The target is a GAF domain-containing protein from an unclassified Variovorax.

Target sequence: MKRGSEMPAFDHVEWSERIAAVTAEAYGVDGISAIERSIGGLLRIVREQIDLEVVFVGEFAFGRRIFRHVAARDDDAIIEVGQSHEIDKTICQRIVDGRMPNVMESVARVRMQYGLPPEYGVLGAHIGVPVRFADGGLYGVLCGFSLEARDHLGDRDVKRMEMAANAAARLIAQARGLDVDQAAEALN

Starting nanobody, numbered sequentially: QVQLQESGGGLVQAGGSLRLSCAASGSTFIRFEVGWYRQAPGKEREFVAGIDPRDRTIYADSVKGRFTISRDNAKNTVYLQMNSLKPEDTAVYYCAVKPGGPTGGTYSDHTMRFYWGQGTQVTVSS

All structures and binding effects here are model predictions, and experiments might show otherwise.

## Candidate 1

Problem: Is Arg56Tyr predicted to bind worse than the incumbent, our starting design?

Solution: Yes, far worse. The binder's Arg56, in CDR2, rests against target Arg68 despite their shared positive charge. Tyrosine should relieve that repulsion, yet the variant finds no reliable pose. The contacts leave this unexplained.

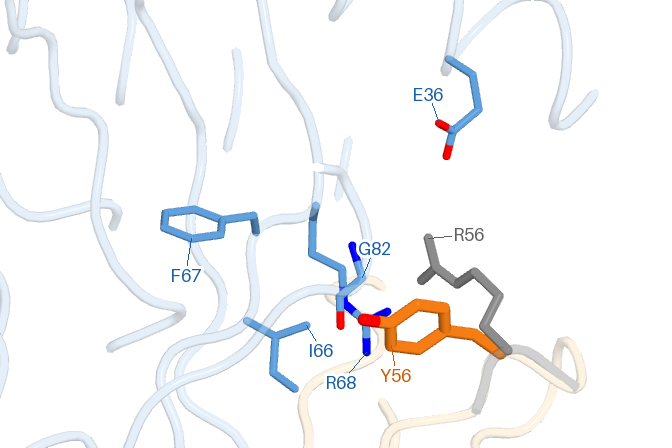
Arg56Tyr overlaid on the incumbent's pose near target Glu36, Ile66 and Arg68, with the old side chain gray, the new one orange and target residues blue. Each close-up shows one of several predicted models, with close polar atoms joined by dashes; some don't hold up in repeat predictions, and the text doesn't count them.

## Candidate 2

Problem: How does Asp52Thr change predicted binding?

Solution: It erodes binding severely. Asp52 in CDR2 forms a salt bridge with target Arg68. Neutral threonine cannot supply that charge, which may be why the docking becomes uncertain.

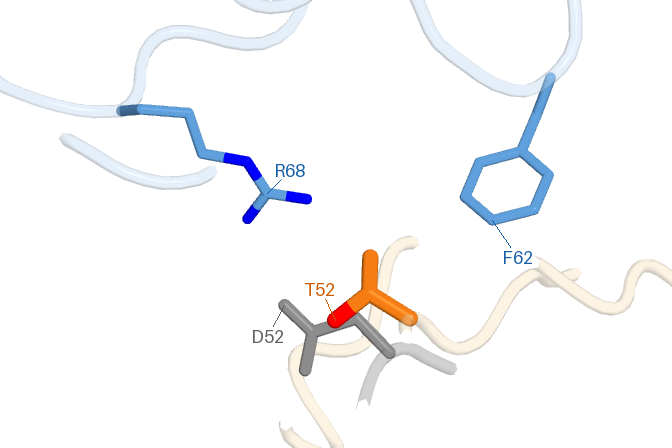
Asp52Thr with target Phe62 and Arg68.

## Candidate 3

Problem: How does modelled binding shift, if at all, with Pro102Leu?

Solution: It shifts far downward. Pro102 in CDR3 lies against Arg176 on a target helix, while the leucine variant has no dependable placement. Perhaps the loop needs proline's rigid ring.

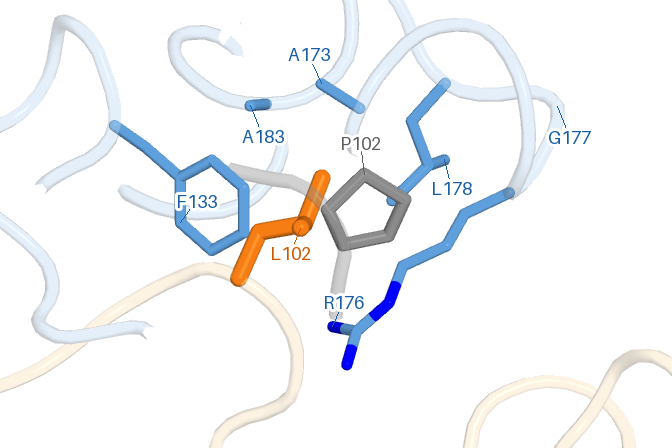
Pro102Leu with target Phe133, Arg176 and Ala183.

## Candidate 4

Problem: Is Ile51Lys expected to bind worse than the incumbent?

Solution: Yes, much worse, with no trustworthy pose. Ile51 in CDR2 only grazes target Phe62. This position usually faces a nanobody's core, so a charge could disturb the binder itself.

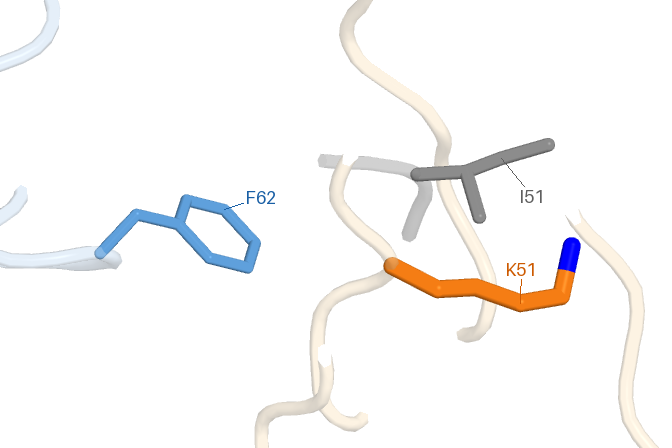
Ile51Lys with target Phe62.

## Candidate 5

Problem: What does Asp52Ala do to computed binding?

Solution: It erodes binding sharply and leaves the docking unresolved. Like threonine, alanine cannot form the salt bridge to target Arg68, strengthening the inference that this negative charge matters.

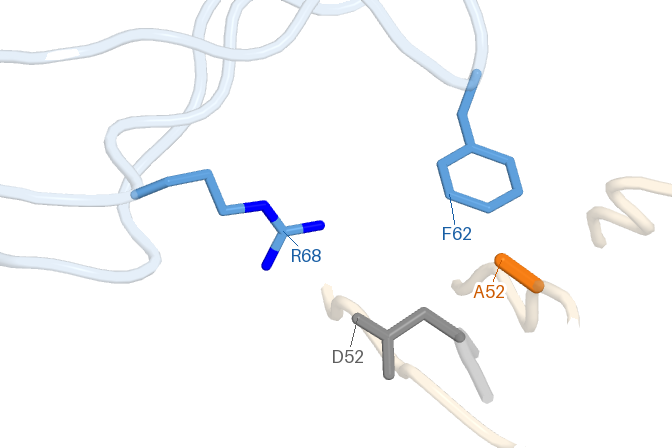
Asp52Ala with target Phe62 and Arg68.

## Candidate 6

Problem: Does predicted binding shift with Gly104Pro?

Solution: It drops steeply, and no convincing complex emerges. Gly104 in CDR3 merely brushes target Asp135, leaving little contact to lose. Proline may forbid a backbone shape the loop needs.

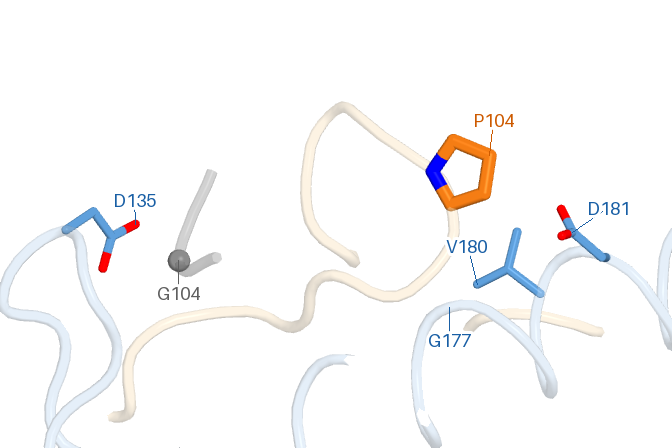
Gly104Pro overlaid on the incumbent's pose near target Asp135 and Val180.

## Candidate 7

Problem: Is Arg56Pro a worse predicted binder than the incumbent?

Solution: Yes, by a wide margin, and its placement is uncertain. Neither proline nor tyrosine substitutes for arginine, whose packing against target Arg68 may outweigh the repulsion.

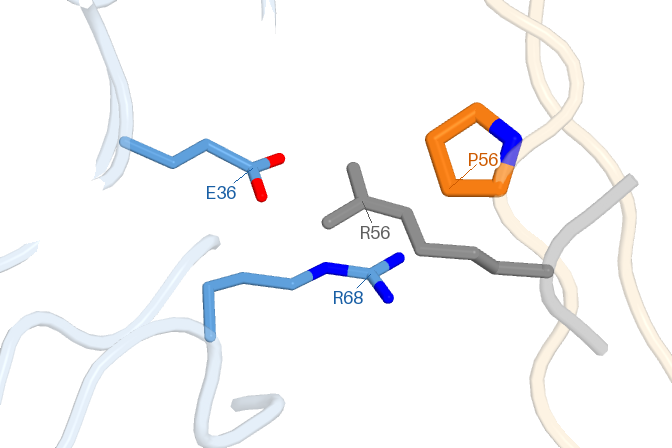
Arg56Pro with target Glu36 and Arg68.

## Candidate 8

Problem: How do Thr28Asp, Pro53Lys and Gly101Glu together change modelled binding?

Solution: They erode it badly. Thr28 in CDR1 meets target Leu187, Pro53 in CDR2 meets target Asp179, and Gly101 in CDR3 skims target Arg176. The last two mutations look complementary in charge, yet no credible pose results. We cannot tell which mutation is responsible.

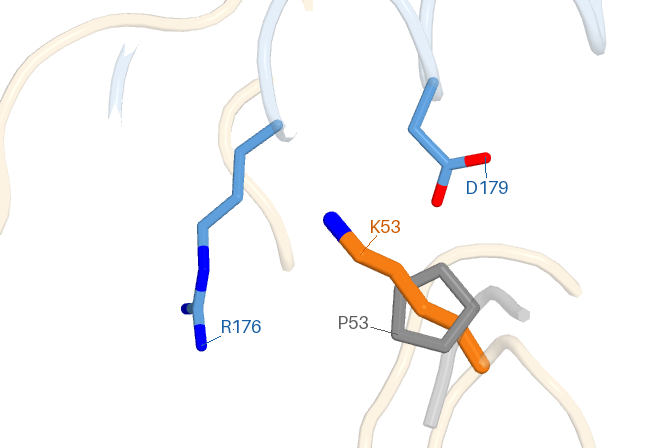
Pro53Lys with target Arg176 and Asp179.

## Candidate 9

Problem: Which way, if either, does Thr103Tyr move predicted binding?

Solution: Downward. Thr103 in CDR3 scarcely reaches target Asp135, whereas tyrosine packs against target Val180 and the pose shifts. Binder Glu33 gains a hydrogen bond to the target's Phe62 backbone, and binder Arg56 pairs with target Glu59 but nears positive Arg176. Meanwhile, binder Asp52 and Arg54 lose their salt bridges to target Arg68 and Glu36, a cost that plausibly exceeds the gains.

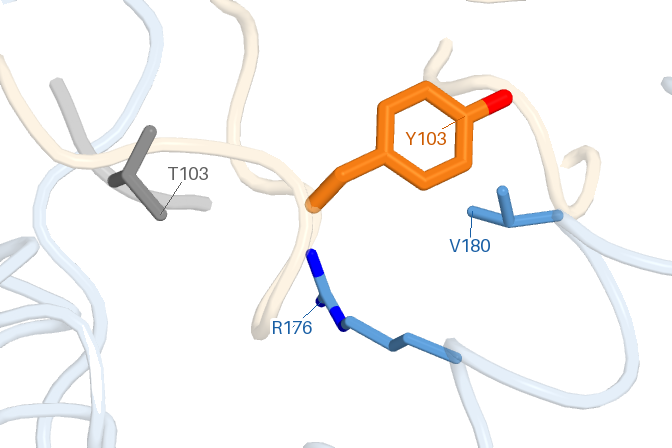
Thr103Tyr near target Arg176 and Val180, with the old binder overlaid on the new pose.

## Candidate 10

Problem: Is Phe114Tyr computed to bind worse than the incumbent?

Solution: No, it is better. Phe114 in CDR3 has no lasting target contact, but tyrosine hydrogen-bonds to the backbone of target Phe62. The added hydroxyl probably secures that loop while preserving the aromatic ring. This candidate becomes the incumbent.

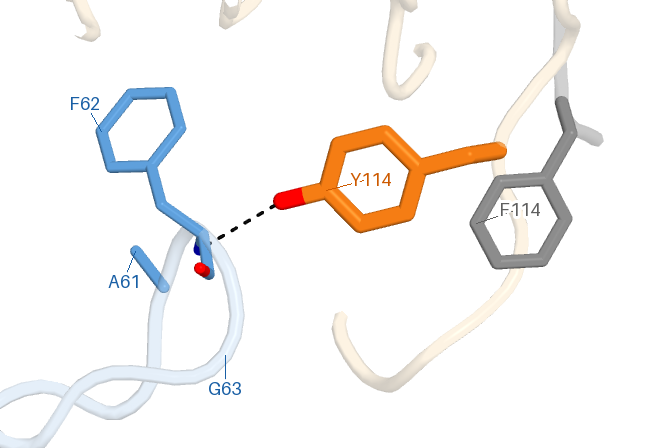
Phe114Tyr with target Ala61, Phe62 and Gly63.

## Candidate 11

Problem: What does Arg56Glu do to expected binding?

Solution: It erodes binding heavily. Glutamate might seem a natural partner for target Arg68, but the variant has no settled pose. Aromatic, cyclic and acidic replacements all fare poorly, suggesting that arginine contributes something simple charge matching misses.

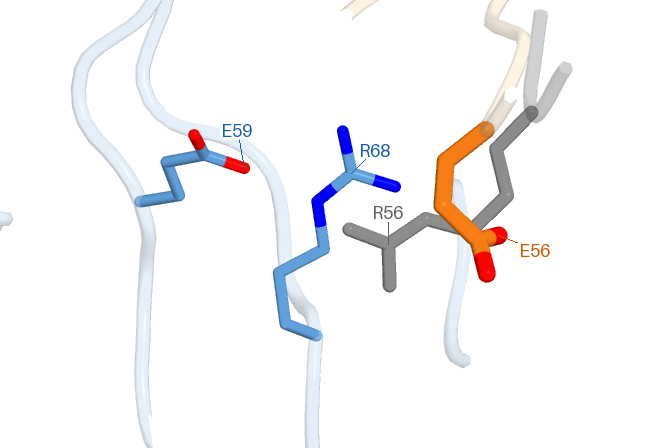
Arg56Glu with target Glu59 and Arg68.

## Candidate 12

Problem: Does modelled binding move with Ile30Val?

Solution: It hardly moves. Ile30 in CDR1 packs against target Ala183 and Leu187, while the shorter valine only grazes Ala183. Binder Arg31 now leans on Ala183, perhaps compensating. The incumbent stays.

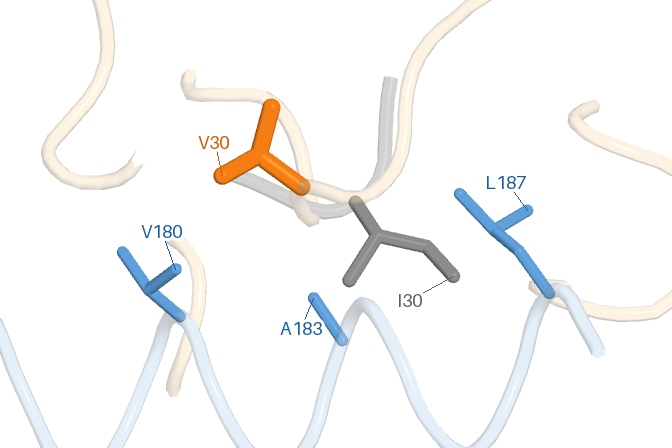
Ile30Val with target Val180, Ala183 and Leu187.

## Candidate 13

Problem: Is Val34Leu predicted to bind worse than the incumbent?

Solution: No, it is about equivalent. Either side chain at this CDR1 position makes only glancing contact with target Phe62. The pose shifts and binder Arg54 gains packing against target Asp179, without evident benefit. We keep valine.

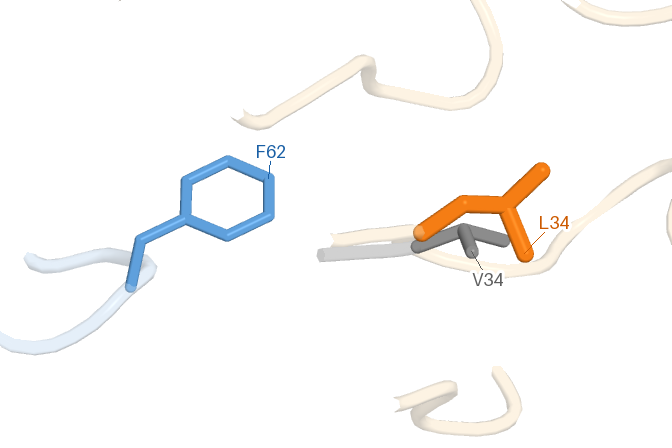
Val34Leu with target Phe62.

## Candidate 14

Problem: How does Gly104Ser affect computed binding?

Solution: It leaves binding roughly as is. Neither residue holds a steady target contact, though binder Arg54 loses its salt bridge to target Asp179. Serine presumably permits a loop shape that proline does not. We keep glycine.

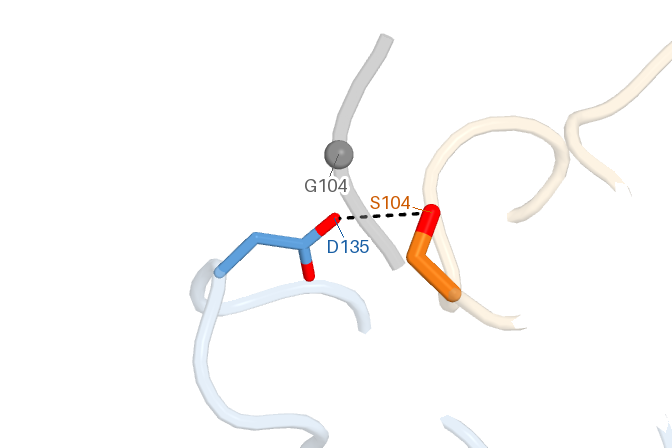
Gly104Ser near target Asp135, with the old binder overlaid on the new pose.

## Candidate 15

Problem: How does predicted binding shift, if at all, with Glu33Tyr?

Solution: It shifts upward. Glu33 in CDR1 packs against target Phe62 but sits near the likewise negative target Glu59. Tyrosine hydrogen-bonds to target Glu59 and Arg176 and packs against Glu59, Ala61 and Phe62. Replacing repulsion with a neutral ring that can both donate and accept hydrogen bonds likely explains the gain.

Elsewhere, binder Tyr37 gains a hydrogen bond to the Phe62 backbone, binder Tyr114 packs against Phe62, and binder Arg54 trades packing on target Ile32 for Asp179. This candidate becomes the incumbent.

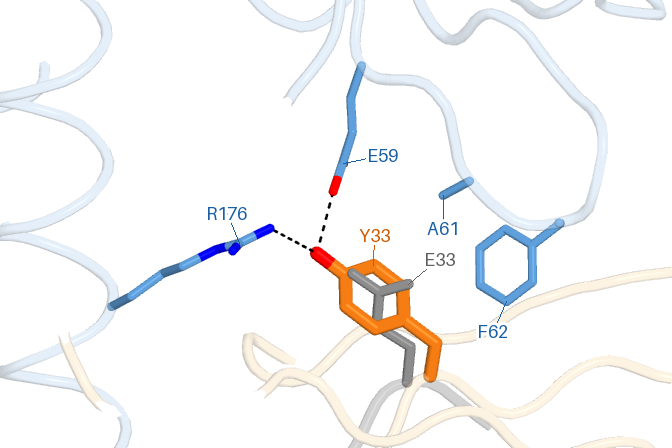
Glu33Tyr with target Glu59, Ala61, Phe62 and Arg176.

## Candidate 16

Problem: Is the variant with Asp109Tyr, His110Ser and Thr111Val expected to bind worse than the incumbent?

Solution: No, it is better. In CDR3, Asp109 and Thr111 have no steady contacts, while His110 touches target Phe60 and Leu138. After mutation, Ser110 lets go, and Tyr109 nestles among target Phe60, Ile87, Gln93, Val96, Asp97 and Leu138, hydrogen-bonding to Asp97. Val111 packs against target Phe62.

Binder Pro102 and Tyr107 also gain packing against target Val180 and Gly137, respectively, and binder Thr106 forms a backbone-to-backbone hydrogen bond with Leu138. Better coverage of nonpolar surface probably helps, although no single mutation can take the credit. All three carry forward.

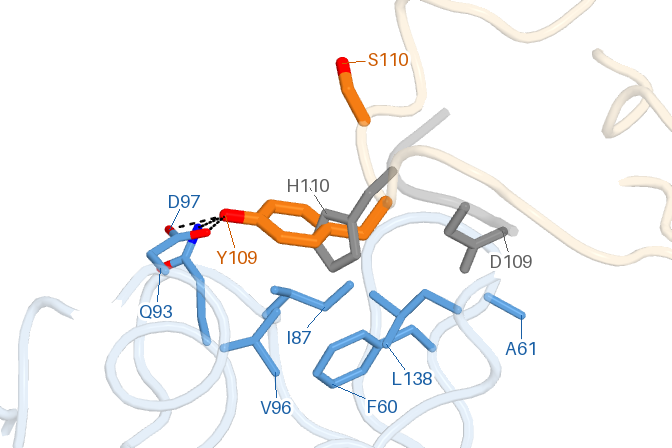
Asp109Tyr and His110Ser with target Phe60, Ile87, Gln93, Val96, Asp97 and Leu138.

## Candidate 17

Problem: What do Ile58Tyr, Thr106Ile and Tyr114Leu together do to modelled binding?

Solution: They erode it greatly, leaving no reliable pose. Ile58 in CDR2 packs against target Phe62, Arg64 and Ile66, where tyrosine might be too bulky. Isoleucine could disturb Thr106's backbone pairing with target Leu138, and leucine lacks the hydroxyl through which Tyr114 holds target Phe62. Their separate effects are unknown.

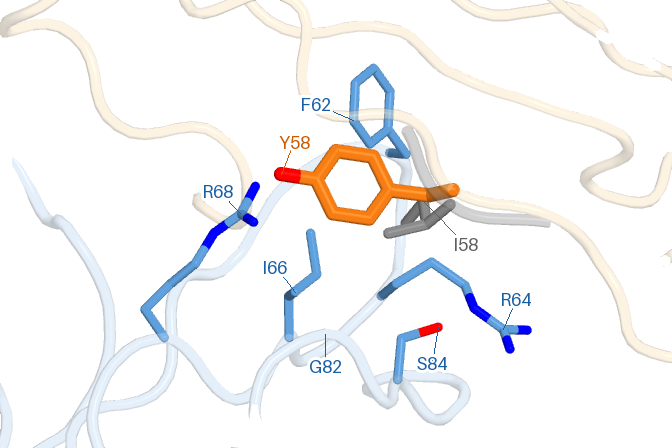
Ile58Tyr overlaid on the incumbent's pose near target Phe62, Arg64 and Ile66.

## What this target wants

Candidate 16 is the best overall, with a confidently modelled interface and far better predicted binding than the start. It carries Glu33Tyr, Asp109Tyr, His110Ser, Thr111Val and Phe114Tyr.

Final sequence: QVQLQESGGGLVQAGGSLRLSCAASGSTFIRFYVGWYRQAPGKEREFVAGIDPRDRTIYADSVKGRFTISRDNAKNTVYLQMNSLKPEDTAVYYCAVKPGGPTGGTYSYSVMRYYWGQGTQVTVSS

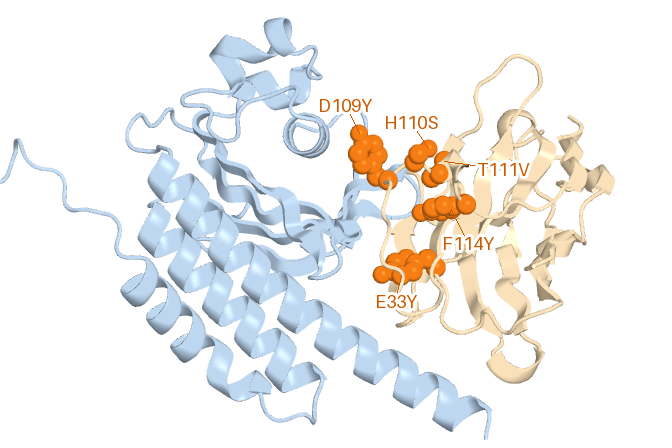
The final complex, with the target pale blue, the binder pale orange and mutated side chains as orange spheres.

The predictions favor surrounding target Phe62 with aromatic and nonpolar side chains: binder Tyr33, Tyr37, Phe47, Ile58, Val111 and Tyr114. Tyrosine suits places where its hydroxyl finds a partner, as at binder position 33 beside target Glu59 and Arg176, at 114 beside the Phe62 backbone and, with its accompanying mutations, at 109 beside target Asp97.

They also favor keeping the binder's charged CDR2: Asp52 and Arg56 at target Arg68, and Arg54 at target Glu36 and Asp179. Binder Pro102 is best retained, while positions 30, 34 and 104 tolerate the conservative swaps tried. They disfavor an acid at binder position 33, lysine at 51, proline at 104 and tyrosine at 103, where a new contact comes at the expense of existing salt bridges.